# Side-chain requirements for a nanobody against a YtkA-like domain

The site considered here, on a YtkA-like domain-containing protein from Oceanithermus, posed a problem of mixed chemistry. Its strands and loops placed acidic and basic side chains among small hydrophobic ones, so a binder had to cover nonpolar surface without leaving buried charges unpaired. All structures and binding outcomes described here were computed rather than measured.

Target sequence: MRSAALFVTLVLLLAACKPTKAEPLDADVSITPWPPQVRPSLIAVRIPASLDVVSVKVVGDMTHAGMIPVEAEASRDEDGVWRVRDFDLNMRGDWILTVTAKDRQGKKYVKEVRFTIR

Starting nanobody sequence: QVQLVETGGGLVQPGGSLRLSCTASGFDFDFYSMNWVRQAPGKGLEWLSGITSIVGRAYYADSVKGRFTISRDNAKNTLYLQMNSLQPDDTAVYFCAKPSPGYYTPGNLDGLDIWGQGTQVTVSS

Backbone model:
């Protein structure tokens, strides 16, 4: 039942208040240069202002091999875009960027961006 | 106010297992990666393992890979280290640690700004 499932979801979310479960982040994430290369790179994250985001973290890791992850907090520029300058894309292979945004109330939003550096 | 407290250390025989816990308070635990580091008697600090924040992807030093398992429970603000197949050279004080805000790469001990007090693990027959 669609209506019952929607109501139950709302009730279950309130009853199961798990502060660590993040909603999907509605954002546009870009990497410069593109295509990505093994070099310090610009990560730009464009987030709707309606989300009232106050911090953004970017974590880059690989599911394959013993790569060491890279973490950085992005800075919000005057144009409203969140940027990490010189993000250390340091290996060839399959990458996952996990972008986490936090709003003023502490609510978290997550987006994963997958790409390959050849 | 920002605090990490390790528990679960103790004496075990070679081949035994221990599970360490690290309880965090005073900061937004699930926003940061977390790390385990140890210091054996008379030795320097050795990074052992790290785990990313929300996704929970785990990384290990070669010395413990396959024997130790890092995990976290963000709802409980708690980090864990399951240690199996313990040997005498695993004897050390074990610390959990949080990276400073900004840039961090696991294995870079200088990037860890908040440490617990440590818990002693002794592996001896």
């Amino acid at each position: 039942m669609r209506s019952a499932a929607l109501f139950v979801t709302l009730v279950l979310l309130l009853a199961a208040c798990k502060p660590t479960k993040a909603e999907p982040l509605d954002a546009d994430v870009s990497i410069t240069p593109w295509p990505p290369q093994v070099r310090p790179s610009l990560i730009a994250v464009r987030i709707p202002a309606s989300l009232d985001v106050v911090s953004v973290k970017v974590v880059g890791d690989m599911t394959h091999a013993g790569m060491i992850p890279v973490e950085a907090e992005a800075s919000r520029d005057e144009d409203g875009v969140w940027r990490v300058r010189d993000f250390d894309l340091n290996m060839r292979g399959d990458w996952i960027l996990t972008v986490t945004a936090k709003d003023r109330q502490g609510k978290k939003y997550v987006k994963e961006v997958r790409f390959t550096i050849r | 106010q920002v605090q990490l407290v390790e528990t679960g250390g103790g004496l075990v025989q070679p081949g035994g297992s221990l599970r360490l816990s690290c309880t965090a308070s005073g900061f937004d635990f699930d926003f940061y990666s977390m790390n385990w580091v140890r210091q054996a008697p008379g030795k320097g600090l050795e990074w052992l393992s790290g785990i990313t924040s929300i996704v929970g992807r785990a990384y290990y030093a070669d010395s413990v890979k396959g024997r130790f398992t890092i995990s976290r429970d963000n709802a409980k603000n708690t980090l864990y280290l399951q240690m199996n197949s313990l040997q005498p050279d695993d004897t050390a004080v074990y610390f959990c640690a949080k990276p400073s805000p900004g840039y961090y790469t696991p294995g870079n001990l200088d990037g860890l700004d908040i440490w617990g007090q440590g818990t002693q693990v002794t592996v001896s027959s």

Residues were numbered sequentially along each chain, not by an antibody scheme. Each design was made from the template, meaning the best design up to that point.

(1) The first design carried S33N+R57L. Binder S33, in CDR1, had hydrogen-bonded to target E71, while R57, in CDR2, had formed a salt bridge with target D61. With these substitutions applied, predicted binding was reduced, and the template was kept. No reliable pose emerged. Leucine could not replace the ion pair, but its effect was inseparable from that of the asparagine.

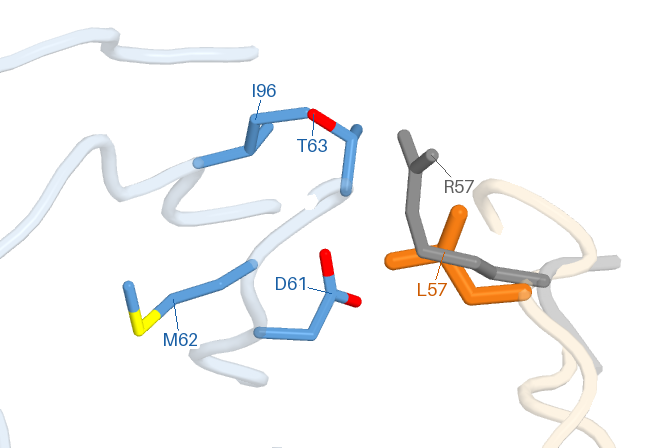
R57L is overlaid on the earlier pose near target D61 and I96, with the old side chain gray, the new one orange and target residues blue. These views use one predicted model apiece and draw its polar contacts as dashes; a bond that most other predictions lack is treated as absent in the text.

(2) R57A+Y59G altered two CDR2 residues that had contacted target D61, with the tyrosine also resting against target P69. Relative to the template, the pair weakened the modelled association and was discarded. The binder could not be placed confidently, although such small replacements presumably sacrificed both charge pairing and packing.

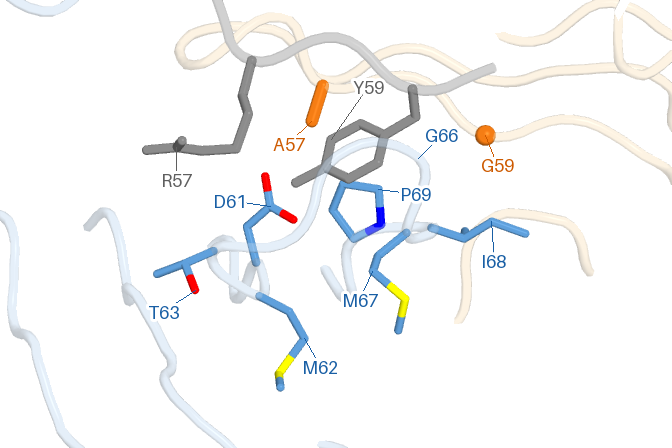
R57A+Y59G is shown with target D61, M62, M67 and P69.

(3) Y104R changed a CDR3 residue whose backbone had hydrogen-bonded to that of target E71. The main finding was a weaker predicted interaction, so the template stood. The pose was uncertain, and the original contact offered no explanation, since arginine could supply the same backbone groups.

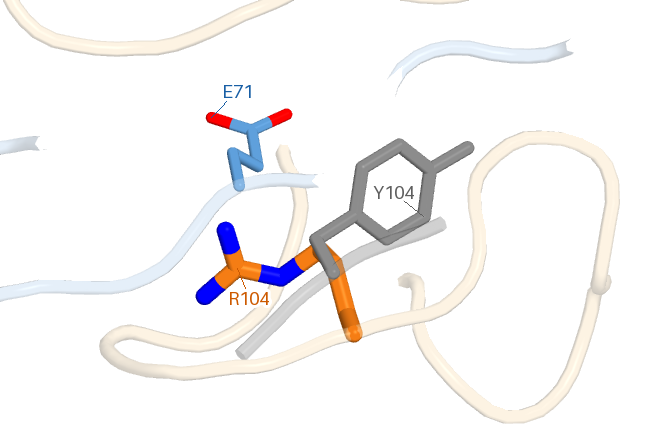
Y104R is shown beside target E71.

(4) The next design was F31L+P106G. In CDR1, F31 had lain against target S55, K57, T100, K102 and K108; in CDR3, P106 had met target I68 and P69. In this model, the pair appeared to leave the nanobody worse at binding, and it was not retained. No dependable pose was obtained. Reduced packing by leucine and greater loop flexibility from glycine were both possible causes.

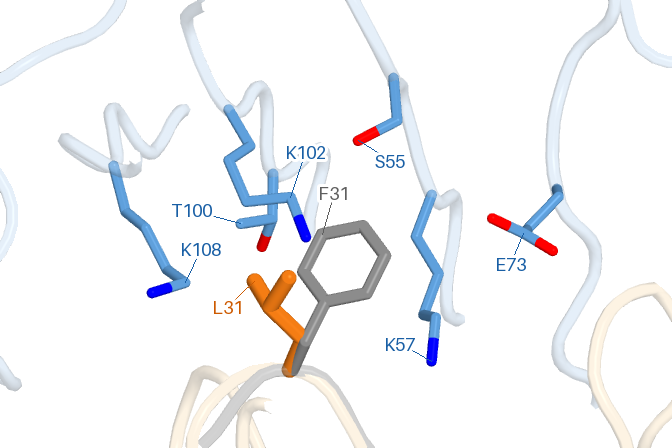
F31L is overlaid on the earlier pose among target S55, K57, T100, K102 and K108.

(5) Y103N replaced a CDR3 tyrosine that had contacted target V70, A72 and V84 and hydrogen-bonded to the target backbone at D86, F87 and D88. With asparagine in place, binding was expected to fall, and the template was unchanged. The geometry remained unresolved, but asparagine was probably too short to preserve those contacts.

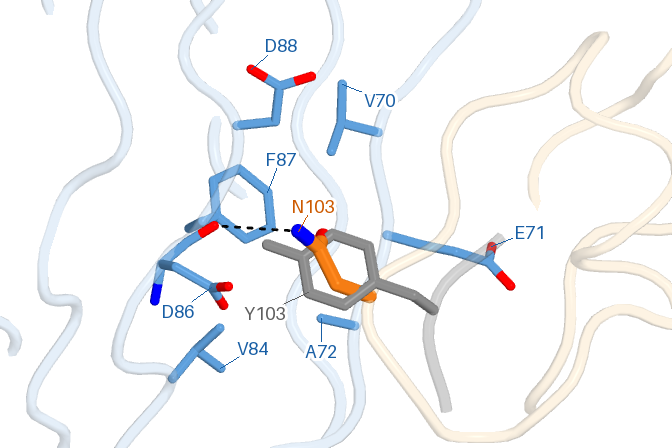
Y103N is shown with target V70, A72, V84 and D86 to D88.

(6) F31E+Y59H+Y103K involved all three CDRs. Binder F31 had sat among the target lysines, Y59 against target D61 and P69, and Y103 between target V70 and the D86 to D88 segment. Relative to the template, the combination greatly strengthened the predicted association, and this design became the template. The pose shifted. Binder E31 formed salt bridges with target K102 and K108, whereas K103 only grazed the target. Binder H59 hydrogen-bonded to target D61 and the A65 backbone and lay against target M62 and M67. Elsewhere, binder S33 and framework W47 gained contacts, while D28, D30 and I54 lost some. The fit of histidine to the target loop plausibly helped, but no substitution was isolated.

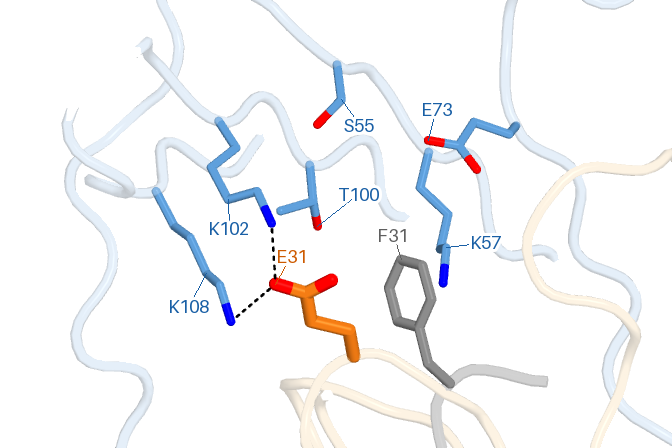
F31E is shown with target K57, T100, K102 and K108.

(7) T52H+S53Q enlarged two CDR2 residues. Binder T52 had rested on target V59, D61 and P69, while S53 had scarcely reached the target. The essential result was a much weaker computed interaction, and the design was dropped. In a different pose, binder H52 hydrogen-bonded to target E71 but no longer met D61, and binder Q53 remained peripheral. The added bulk may have been incompatible with the previous arrangement.

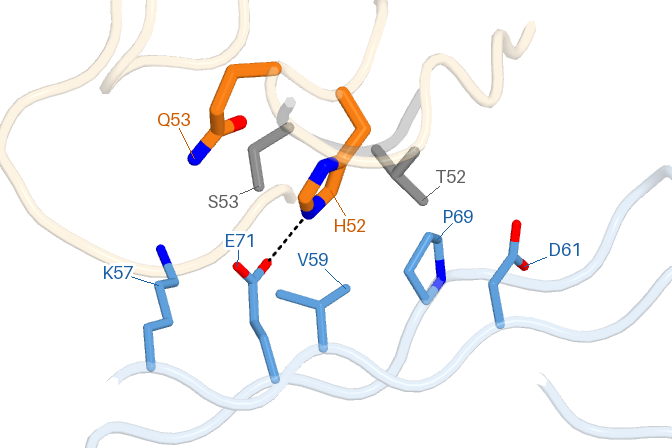
T52H+S53Q is shown with target K57, V59, D61, P69 and E71.

(8) Y32R+S33D+V55K introduced three charges across CDR1 and CDR2. Binder S33 had touched target P69 and hydrogen-bonded to target E71, whereas binder Y32 and V55 had made only marginal contact. In this model, the nanobody appeared far worse at binding, so the template was retained. No credible pose was found. Repulsion between the new aspartate and target E71 was one possible contributor.

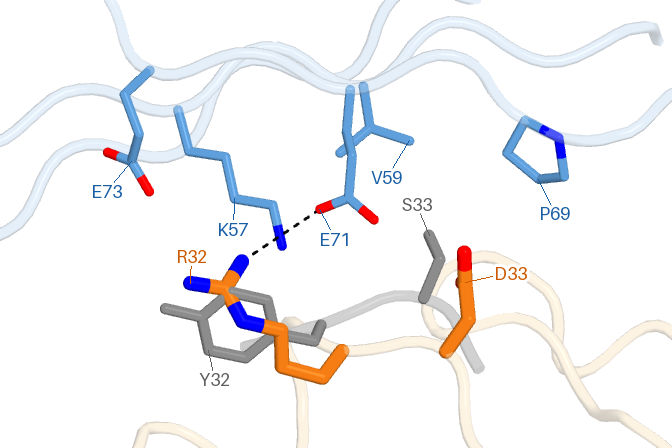
Y32R+S33D is shown with target K57, P69, E71 and E73.

(9) In A58V+P101D+K103S, the CDR2 alanine had lacked any steady target contact, and the two CDR3 residues had only brushed the target around E73. With these substitutions applied, predicted binding dropped sharply, and none was kept. The pose was indeterminate, and the sparse original contacts did not explain the loss. Altered loop shape, or an acid near target E73, might have contributed.

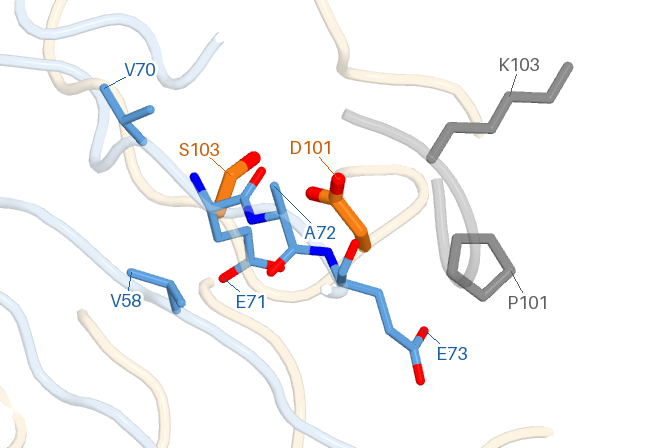
P101D+K103S is overlaid on the earlier pose near target E71, A72 and E73.

(10) E31F restored the original CDR1 residue in place of the glutamate that had paired with target K102 and K108. Relative to the template, it strengthened the modelled association and was carried forward. The ring lay against target S55, K57, T100 and K108. Binder D28 regained its salt bridge to target K108, I54 returned to target V110, and R57 paired with target E112, although S33 lost contact with target P69. Aromatic packing apparently suited this position better than another acid, implying that the gain in design 6 came from Y59H+Y103K.

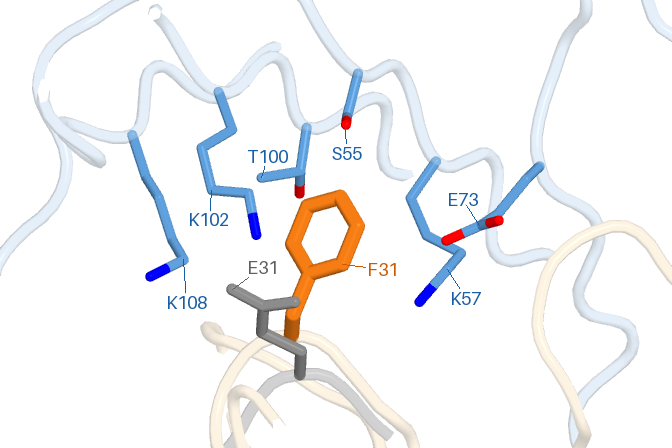
E31F is shown with target S55, K57, T100, K102 and K108.

(11) H59Y+G102Y+Y104F followed. Binder H59 had engaged target D61, A65 and M67. In CDR3, the G102 backbone had hydrogen-bonded to target E73, and Y104 by now rested on target D86, F87 and D88. The central finding was a greatly weakened predicted interaction, and the template stood. No pose could be trusted. Loss of the histidine's hydrogen bonds, crowding at the former glycine or removal of the tyrosine hydroxyl could each have mattered.

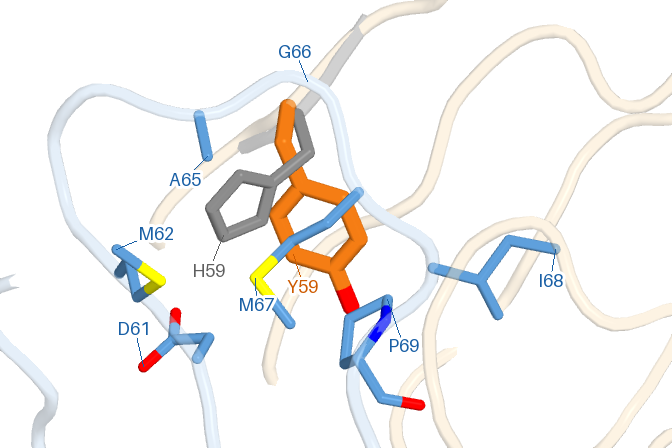
H59Y is overlaid on the earlier pose beside target D61, M62, A65 and M67.

(12) Y104R was tried again, this time replacing a ring that lay along target D86 to D88. In this model, it appeared to leave the nanobody about as good at binding as before, and tyrosine was retained. Arginine contacted target D86 and hydrogen-bonded to its backbone, while binder D30 gained packing against target K108. These contacts may have compensated for the ring. The contrast with design 3 suggested that tolerance depended on the surrounding sequence and pose.

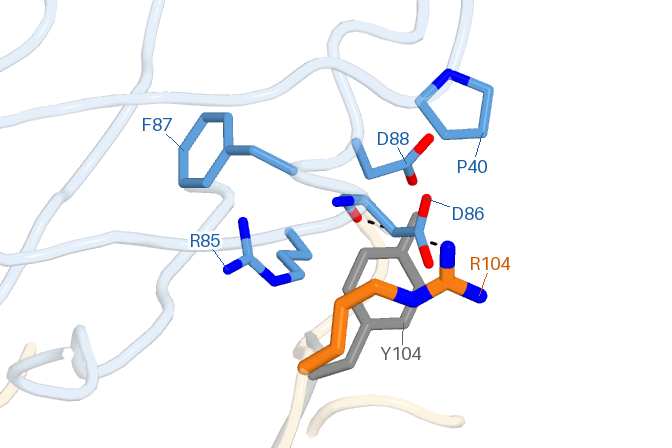
Y104R is shown with target R85, D86, F87 and D88.

(13) P99E replaced a CDR3 proline that had rested against target E71. With glutamate there, computed binding was greatly reduced, and the substitution was rejected. The new carboxylate lay close to that of target E71. Binder G102 lost its hydrogen bond to target E73, and T105 lost those to the target E71 backbone. Charge repulsion, perhaps with the loss of proline's rigidity, probably outweighed the extra packing gained by binder D30 and Y104.

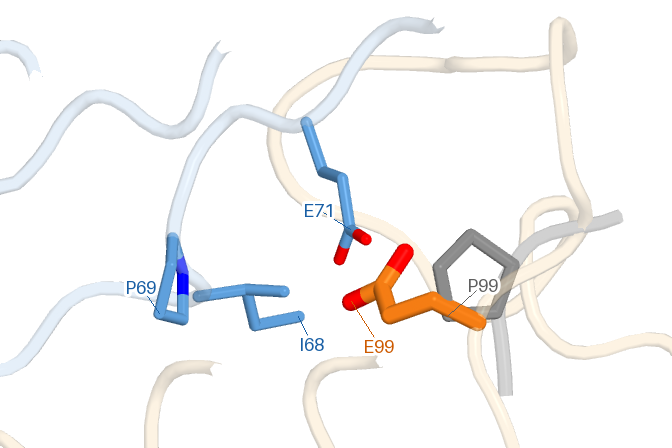
P99E is shown with target I68, P69 and E71.

(14) T52V+P106G changed the CDR2 threonine lying on target V59, D61 and P69, and a CDR3 proline that now only skimmed target D88. Relative to the template, the pair strengthened the predicted association and was adopted. Binder V52 kept the same partners, and G106 made little contact. Binder V55 gained packing and R57 a hydrogen bond, both with target T98, while D30 settled against target K108. Valine, similar in shape to threonine but nonpolar, may have better matched the target's valine and proline, or glycine may have relaxed the loop. The two effects were not separated.

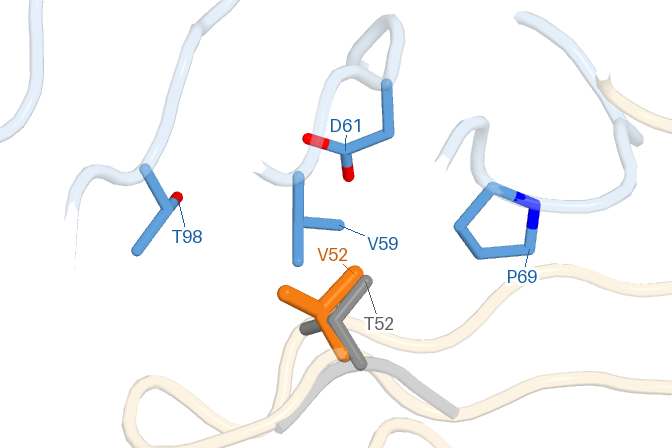
T52V is shown with target V59, D61, P69 and T98.

(15) V52K+G107M replaced that valine, seated on target V59, D61 and P69, and a CDR3 glycine lightly touching target I68 to V70 and N90. In this model, the pair appeared to leave the nanobody far worse at binding, and it was discarded. No reliable placement resulted. Either long side chain could have crowded the interface, and lysine may have been costly to bury.

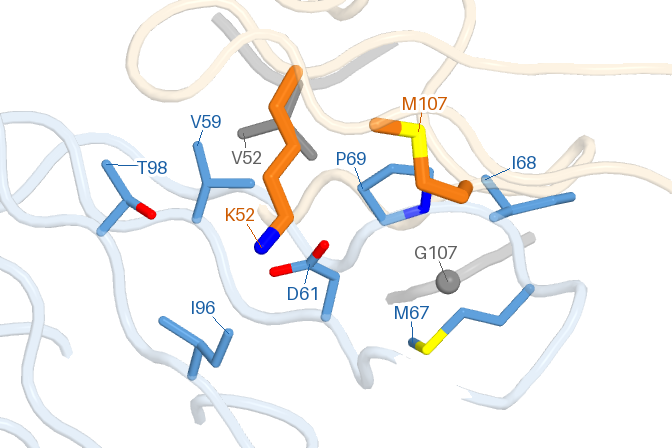
V52K+G107M is overlaid on the earlier pose near target V59, D61, I68 and P69.

Design 14 was the best overall. It differed from the start by T52V+Y59H+Y103K+P106G, had a confidently modelled interface and was predicted to bind far better.

Final sequence: QVQLVETGGGLVQPGGSLRLSCTASGFDFDFYSMNWVRQAPGKGLEWLSGIVSIVGRAHYADSVKGRFTISRDNAKNTLYLQMNSLQPDDTAVYFCAKPSPGKYTGGNLDGLDIWGQGTQVTVSS

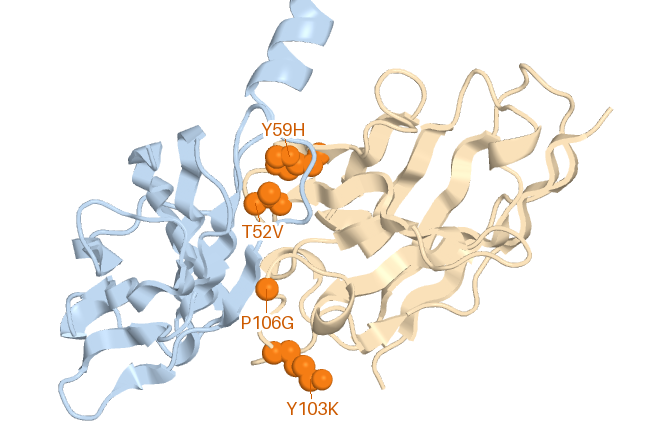
The final complex is shown with the target pale blue, the binder pale orange and side chains that differ from the start as orange spheres.

Taken together, the predictions favored phenylalanine at binder position 31, packed among the target lysines, with binder D28 and D30 supplying the countercharge. In CDR2 they favored a compact residue such as valine at 52, arginine at 57 pairing with target D61 and E112, and histidine at 59 against the target's methionine-containing loop, although these preferences rested on combined substitutions. Binder S33, P99 and T105 surrounded target E71 with uncharged packing and hydrogen bonds, while binder W47 and L109 covered target I68. Binder position 104 accepted tyrosine or arginine in the later pose. The predictions disfavored an acid beside target E71, most clearly at binder position 99. Less certainly, they also disfavored truncating binder residues 57 and 59, or adding bulk at positions 52, 102 and 107.